# Fitting a helical minibinder to a Leptospira cyclase

A protein surface that mixes hydrocarbon with charge poses two problems at once: a partner must cover the nonpolar side chains while leaving the charged ones access to water or a suitable counterpart. The site on this target, a cyclase from Leptospira, was such a surface. Its β-strands displayed isoleucine, leucine and phenylalanine among glutamate, lysine and arginine.

Target sequence: MESEFICKSIFDCDVERLFAFHESPNGFASLVGADSNVEVIQKPGNIRPGAIAILKVRPFPFFSWTWIAEHLEYSQNERFVDIQKKGPFPFFLHEHLFSPTEGGRSQLEDRIFFEAPIHFLSSPVVLSMLKKQFLKRHEITAKQLSVSWKNVTCGPKDSF

Starting binder sequence: MILTKVTKDMTREERIRIYMENYKEVQKQFDKFEKFLYSKYKDPTPEQMLEALVEYVKKNKLSKSMARQLLIIVKAFMR

Predicted starting complex, target first:
């Protein structure tokens, strides 16, 4: 069964600045590397279609797996998309959506479409983990850009 | 199996569905490749894995797009 997660926040900077942080290799490393259970083995570089990121994920002592992500779509200052190539999920696709908002501010919406590995982690557990992870990522984004921010929503999509 | 090409004419929902379907086809093919690989080697080296992939692609007449997807996965495990 497929699930969808959304985390949307507004930042006090223009969309170009918000996007530039997220497309940078050091921005990627700052956001992913803040999770002590994740090691960046290979940064995605330019994040254009075909770019590859490789992570080592260690959620518990003595347990690790390799997560491979491939970038699929890129539109400057608007959107980029990546997909799990290899990892623990039956399916995991991540859209990063950017748009200008009122007052010269900008919005980031992280959308994740996934199928939970139900023999290992249920969908509610995954959604809870994603909520914690993406709230932290949006907080880090604001801190790295030295701007104020507000979370608008973060949780499962209610498209029933 | 030939993977479905995503085009800019498609809606977001159509593109995501295709990405999901292609991903699942690649995973099925990779599972078959793994069986082939371990039928040849008990504990393959990275070089043996790559050699086996080249042979597997030729033997099964895999499309360029599928072969590329399998290579992405194999190269990541060689790191």
């Amino acid at each position: 069964m497929e699930s969808e997660f959304i985390c949307k926040s507004i930042f006090d900077c223009d969309v170009e600045r918000l996007f530039a942080f997220h497309e940078s290799p050091n921005g990627f490393a700052s956001l992913v590397g803040a999770d002590s259970n994740v090691e960046v083995i290979q940064k995605p570089g330019n994040i254009r279609p075909g770019a590859i990121a490789i992570l080592k994920v260690r959620p518990f002592p003595f347990f690790s797996w390799t997560w491979i992500a491939e970038h699929l779509e890129y539109s400057q200052n608007e959107r980029f998309v990546d997909i799990q190539k290899k990892g623990p999920f039956p399916f995991f696709l991540h859209e990063h959506l950017f748009s200008p908002t009122e007052g010269g501010r900008s919005q980031l919406e992280d959308r994740i479409f996934f199928e939970a590995p139900i023999h290992f982690l249920s969908s509610p557990v995954v959604l809870s983990m994603l909520k914690k992870q993406f709230l932290k990522r949006h907080e880090i984004t604001a801190k790295q850009l030295s701007v104020s921010w507000k979370n608008v929503t973060c949780g499962p999509k209610d498209s029933f | 199996m030939i993977l479905t090409k995503v085009t800019k004419d498609m809606t977001r929902e159509e593109r995501i569905r295709i990405y999901m379907e292609n991903y699942k086809e690649v995973q099925k093919q990779f599972d078959k490749f793994e069986k082939f690989l371990y039928s040849k080697y008990k504990d393959p080296t990275p070089e043996q894995m790559l050699e086996a992939l080249v042979e597997y692609v030729k033997k099964n007449k895999l499309s360029k797009s599928m072969a590329r997807q399998l290579l992405i996965i194999v190269k990541a495990f060689m790191r």

The 79-residue binder met these strands mainly through its first and third helices. Each variant was compared with the parent sequence, meaning the best design up to that point. All structures and binding outcomes were computational predictions, and none was measured.

## I72->Y

The substitution I72->Y gave a far poorer predicted binder. In the parent sequence, I72 of helix 3 rested against target I52, a simple pairing of aliphatic side chains. The variant could not be placed reliably on the target, so its contacts were unknown. A larger ring with a polar tip may have been hard to accommodate, and isoleucine was retained.

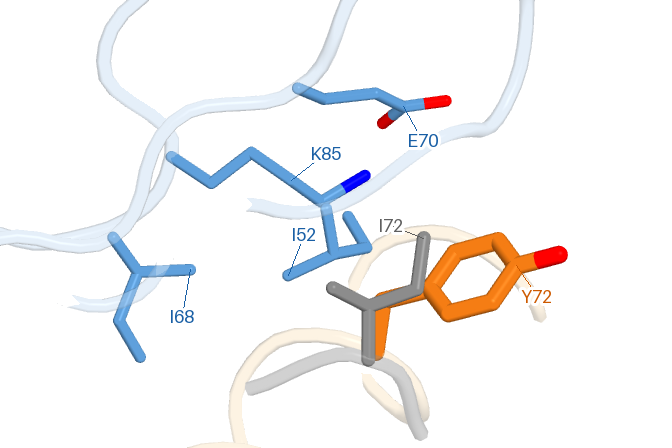
Binder I72->Y near target I52, I68, E70 and K85, with the old side chain in gray, the new one in orange and target residues in blue. Here and below, any dashes link polar atoms that lie close in one sampled model; some don't hold up in repeat predictions, and the text doesn't count them.

## R12->A + M20->W + F30->L

Predicted affinity was essentially unchanged by R12->A + M20->W + F30->L, all in helix 1. Alanine gave up the salt bridges from binder R12 to target E4 and E95. Tryptophan kept the methionine's contact with target F91, exchanged target E2 and F113 for M1, and hydrogen-bonded to target E115. Leucine lost a marginal contact with target K86. Gains and losses may have cancelled, or each may have been small. The variant was not adopted.

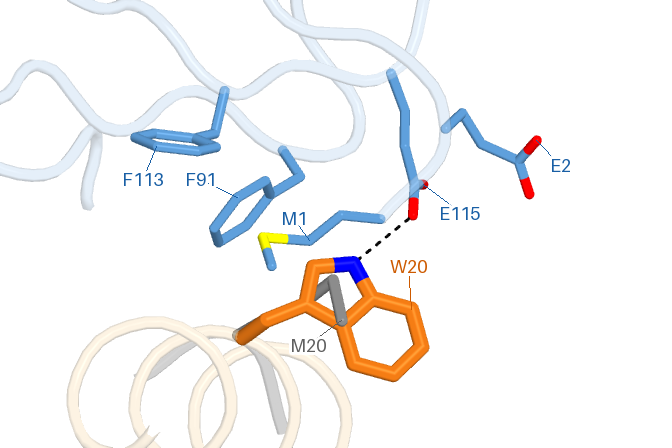
Binder M20->W with target M1, E2, F91, F113 and E115.

## I16->W + Y19->F

With I16->W + Y19->F, the modelled interaction became much weaker. On helix 1, I16 had lain against target F113, while Y19 had covered target L72, E73 and L93 and hydrogen-bonded to E73. No dependable binding geometry emerged, and the pair was discarded. Crowding by tryptophan and loss of the tyrosine hydroxyl were both plausible causes, but they could not be separated.

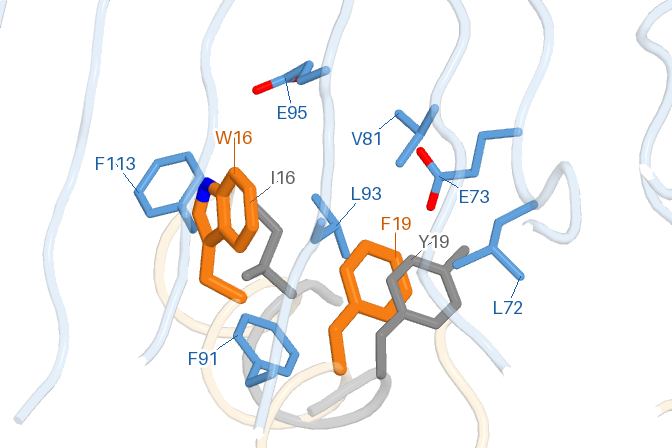
Binder I16->W + Y19->F among target residues including L72, E73, L93 and F113.

## R15->A + M20->G + A76->V

The variant R15->A + M20->G + A76->V was expected to be a much weaker binder and was set aside. In the parent sequence, R15 formed a salt bridge with target E73, M20 touched target E2, F91 and F113, and A76 sat against target I54 and I68. The variant's placement was uncertain. Removing two contacting side chains from helix 1 could have explained the decline, as could the lower helix-forming tendency of glycine and valine.

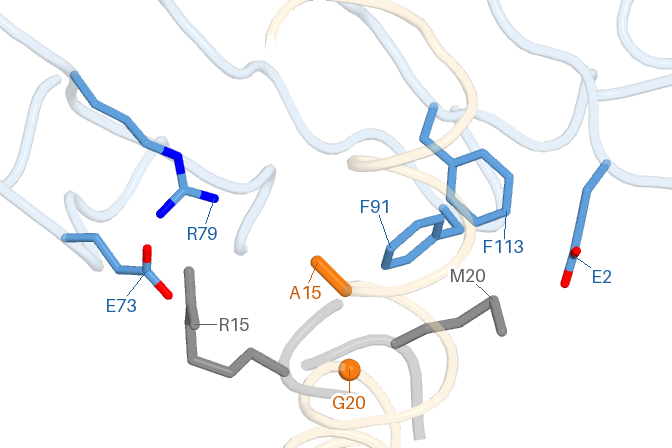
Binder R15->A + M20->G, overlaid on the parent sequence's pose, with target E2, E73, R79, F91 and F113.

## Y23->M

Y23->M left predicted affinity about where it was. This helix 1 tyrosine had contacted target I83, Q84, K85, P90 and F91, with hydrogen bonds to Q84 and the backbone of F89. Methionine preserved only the packing against target I83, K85 and F91, while binder K24 gained a salt bridge to target E2. The ring and its hydrogen bonds therefore seemed replaceable, although the parent sequence stayed as it was.

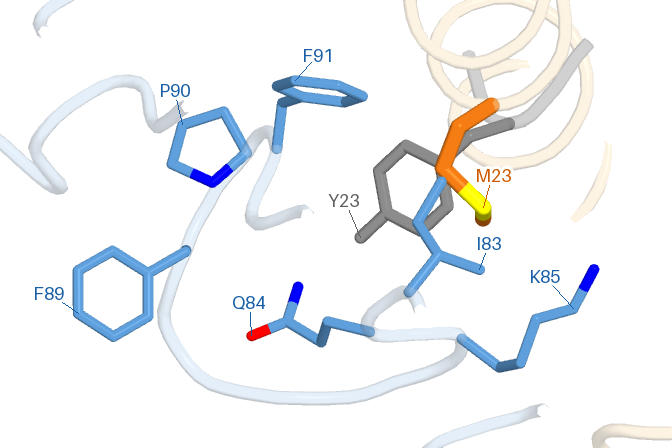
Binder Y23->M beside target I83, Q84, K85, F89, P90 and F91.

## Q69->W

Predicted affinity was lower after Q69->W in helix 3. Glutamine had hydrogen-bonded to target K85, whereas tryptophan merely lay against it, and binder R68 now came close to the same positive charge. The lysine's ammonium group was probably better served by an oxygen acceptor than by a ring. The substitution was dropped.

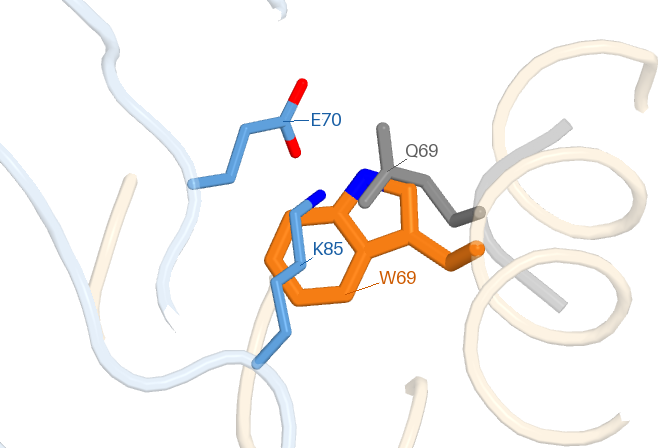
Binder Q69->W next to target E70 and K85.

## R12->I + Y19->F + I72->L

Combining R12->I + Y19->F + I72->L produced a far poorer predicted binder, which was not kept. The substitutions removed the charge that paired with target E4 and E95, deleted the hydroxyl that bonded to target E73, and reshaped the side chain facing target I52. No trustworthy arrangement of the complex was obtained. Y19->F had now appeared in two steep declines, which cast suspicion on it without isolating its effect.

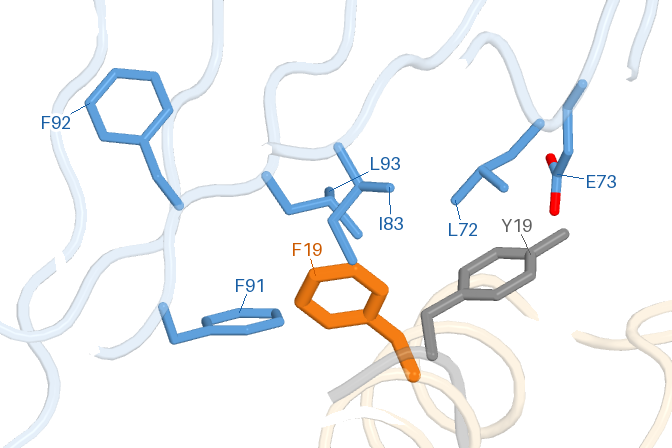
Binder Y19->F, superimposed on the parent sequence's pose, with target L72, E73, I83, F91, F92 and L93.

## T11->S + M20->Y

The modelled interaction grew stronger with T11->S + M20->Y, and this variant became the parent sequence. Binder position 11, in a loop, made no persistent target contact before or after. At position 20, tyrosine retained the contact with target F91 and, in place of methionine's contact with target F113, packed against and hydrogen-bonded to target E115. An aromatic ring beside F91 was the likelier source of the gain, but a contribution from serine could not be excluded.

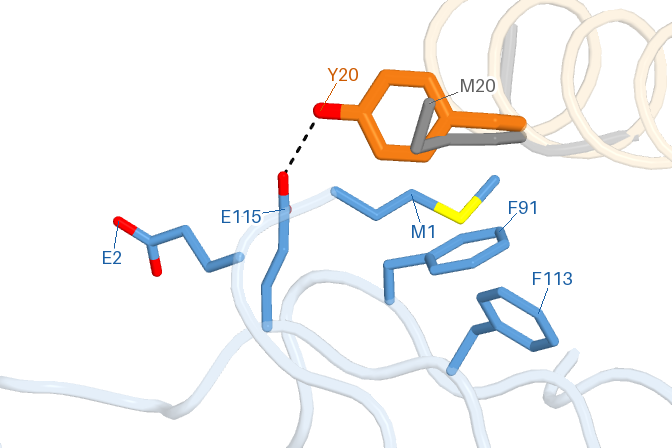
Binder M20->Y with target M1, E2, F91, F113 and E115.

## R12->V + Q27->Y

R12->V + Q27->Y lowered predicted affinity sharply and was rejected. Valine lost the arginine's salt bridges and only grazed target E95. Further along helix 1, Q27 had hydrogen-bonded to the backbone of target K85, but tyrosine made just glancing contact with target K85 and K86. Binder R15 also stopped packing against target E73, as did binder A76 against target I54, suggesting that the seating of both helices had been disturbed.

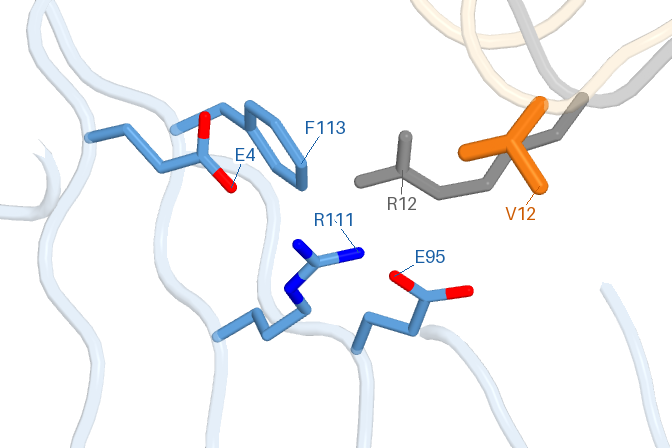
Binder R12->V near target E4, E95, R111 and F113.

## R68->Q

The R68->Q variant was neither a better nor a poorer predicted binder. Neither side chain at this helix 3 position engaged the target consistently, which fitted the outcome. A contact between binder F77 and target K86 disappeared without evident cost. Arginine remained in the parent sequence.

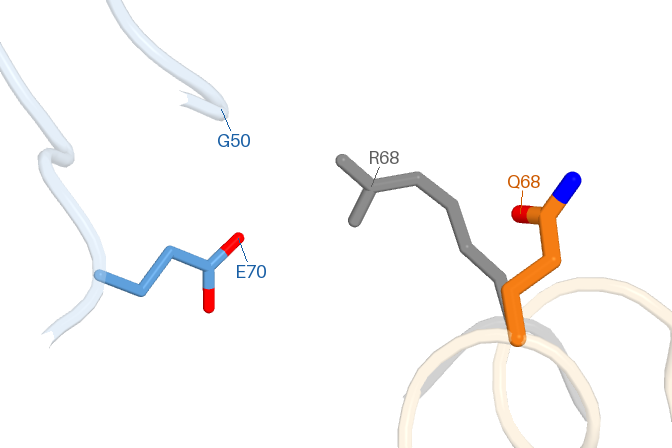
Binder R68->Q with target G50 and E70.

## F77->L

F77->L yielded a better predicted binder and was carried forward. Near the end of helix 3, phenylalanine had leaned on target K86, whereas leucine settled against target T66 and I68. The smaller aliphatic side chain apparently found a better match in these branched strand residues than the ring had in the lysine. Because it was made alone, this substitution could be credited with the gain.

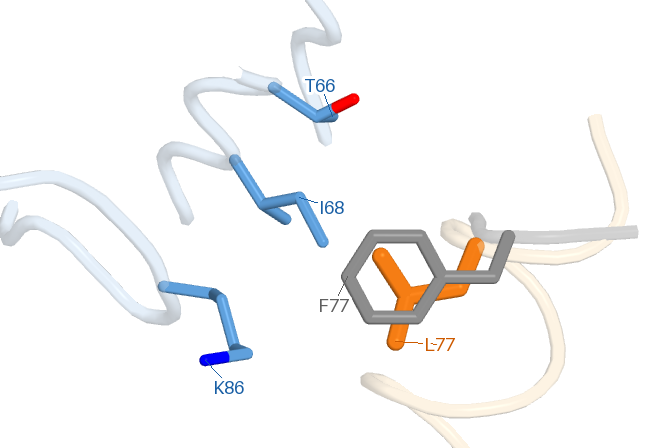
Binder F77->L beside target T66, I68 and K86.

## I73->R + A76->L

A weaker binder was expected from I73->R + A76->L, and the parent sequence was retained. Binder I73 had packed against target K86, but arginine instead brought a positive charge near target K85. One helical turn away, leucine kept alanine's contact with target I68 and lost that with target I54. Charge repulsion, excess bulk or both may have been responsible.

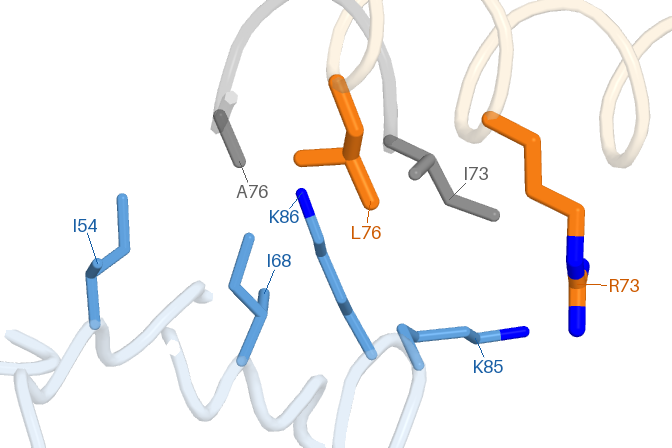
Binder I73->R + A76->L with target I54, I68, K85 and K86.

## K24->H + Q69->F

The modelled interaction weakened greatly with K24->H + Q69->F, and neither substitution was kept. On helix 1, K24 had formed a salt bridge with target E115 and a hydrogen bond to the backbone of target P90; histidine offered only a hydrogen bond to E115. On helix 3, phenylalanine replaced the hydrogen bond to target K85 with packing, as tryptophan had. Two target charges thus appeared to have less suitable partners, though each one's share of the loss was unknown.

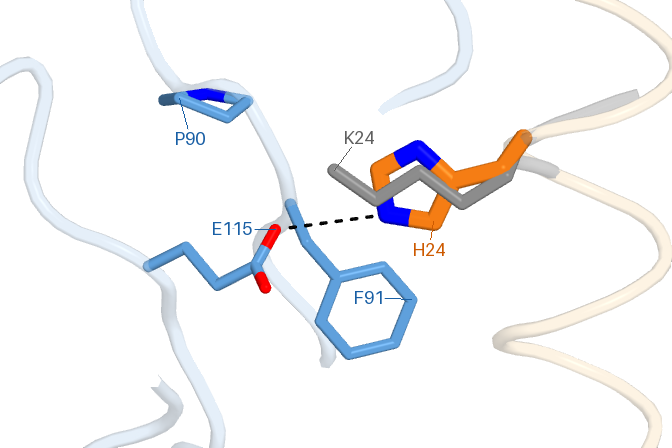
Binder K24->H near target P90, F91 and E115.

## Y23->S + Q69->E + A76->G

Predicted affinity was higher for Y23->S + Q69->E + A76->G, which became the parent sequence. Serine kept only the tyrosine's contact with target F91, and glycine scarcely reached target I54, T66 and I68. Glutamate turned the hydrogen bond with target K85 into a salt bridge. It also lay near the like charge of target E70, but binder R68 now formed a salt bridge with that residue.

The new charge pairs may have outweighed the lost contacts, which included binder K24 with target P90 and binder L77 with target I68. Smaller side chains might also have eased the fit, so no single substitution could claim the improvement.

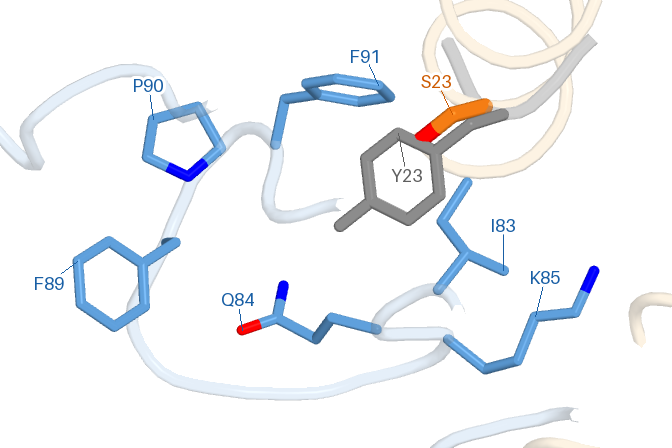
Binder Y23->S beside target I83, Q84, K85, F89, P90 and F91.

## Y20->F

Y20->F made no appreciable difference to predicted affinity, and tyrosine stayed. Phenylalanine lay against target E2, F91 and E115 just as tyrosine did, but could not hydrogen-bond to E115. This comparison suggested that the ring's packing mattered more than its hydroxyl at this position.

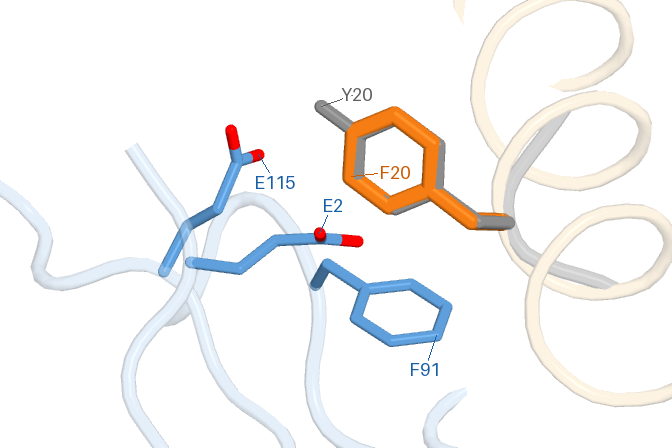
Binder Y20->F with target E2, F91 and E115.

## R12->M

With R12->M, the modelled interaction was about as strong as before, and the parent sequence was unchanged. Methionine still touched target E95 but lost the salt bridges to target E4 and E95 and the contact with target F113. It also removed a positive charge from beside target R79 and R111. Attraction and repulsion may have nearly balanced for arginine, so its lost salt bridges alone were unlikely to explain the declines of the variants containing R12->I or R12->V.

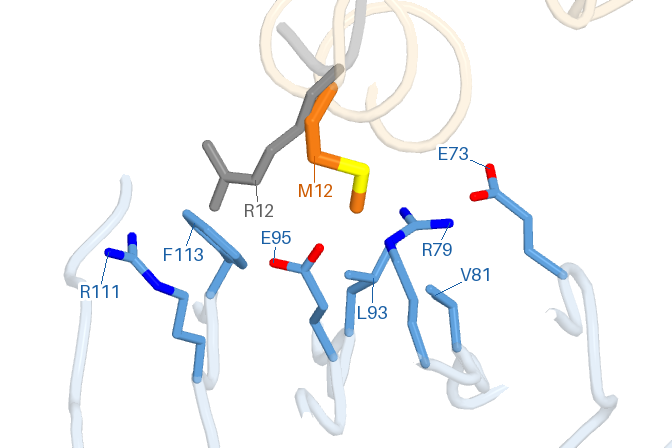
Binder R12->M among target residues including R79, E95, R111 and F113.

## The resulting design

The best design carried T11->S + M20->Y + Y23->S + Q69->E + A76->G + F77->L. It was a far better predicted binder than the starting sequence, and its interface was modelled with confidence.

Final binder sequence: MILTKVTKDMSREERIRIYYENSKEVQKQFDKFEKFLYSKYKDPTPEQMLEALVEYVKKNKLSKSMARELLIIVKGLMR

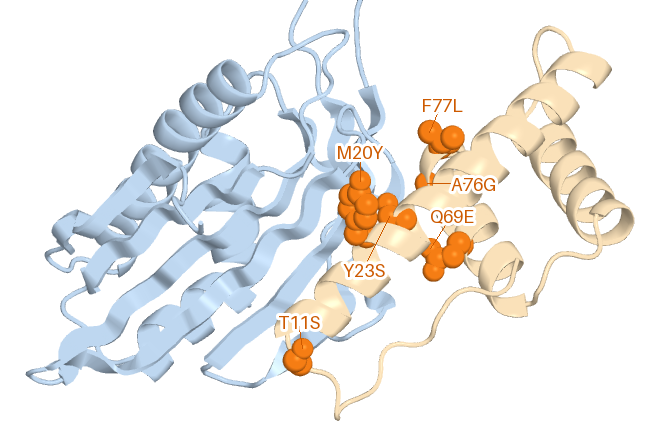
The whole final complex, with the target in pale blue, the binder in pale orange and side chains that differ from the start as orange spheres.

## What the predictions favored

On binder helix 1, the predictions favored a tyrosine or phenylalanine ring at position 20, against target F91 and E115. The best design also kept nonpolar I16 on target F113, R15 and Y19 as partners for target E73, K24 opposite target E115, and glutamine at position 27. Variants altering these five residues were much poorer predicted binders, although each carried several substitutions. Binder positions 12 and 23 were more permissive than their contacts implied, since each accepted methionine alone.

On binder helix 3, the favored pattern combined charge pairing with modest aliphatic side chains. Binder E69 and R68 complemented target K85 and E70, isoleucines at 72 and 73 lay along the target's K85–K86 segment, and leucine at 77 met target T66. The better predicted binders had alanine or glycine at position 76.

The predictions argued most directly against tyrosine at binder position 72 and an aromatic ring at 69. With less certainty, they disfavored positive charge at 73, added bulk at 16, 27 or 76, glycine at 20, and loss of the hydroxyl at 19.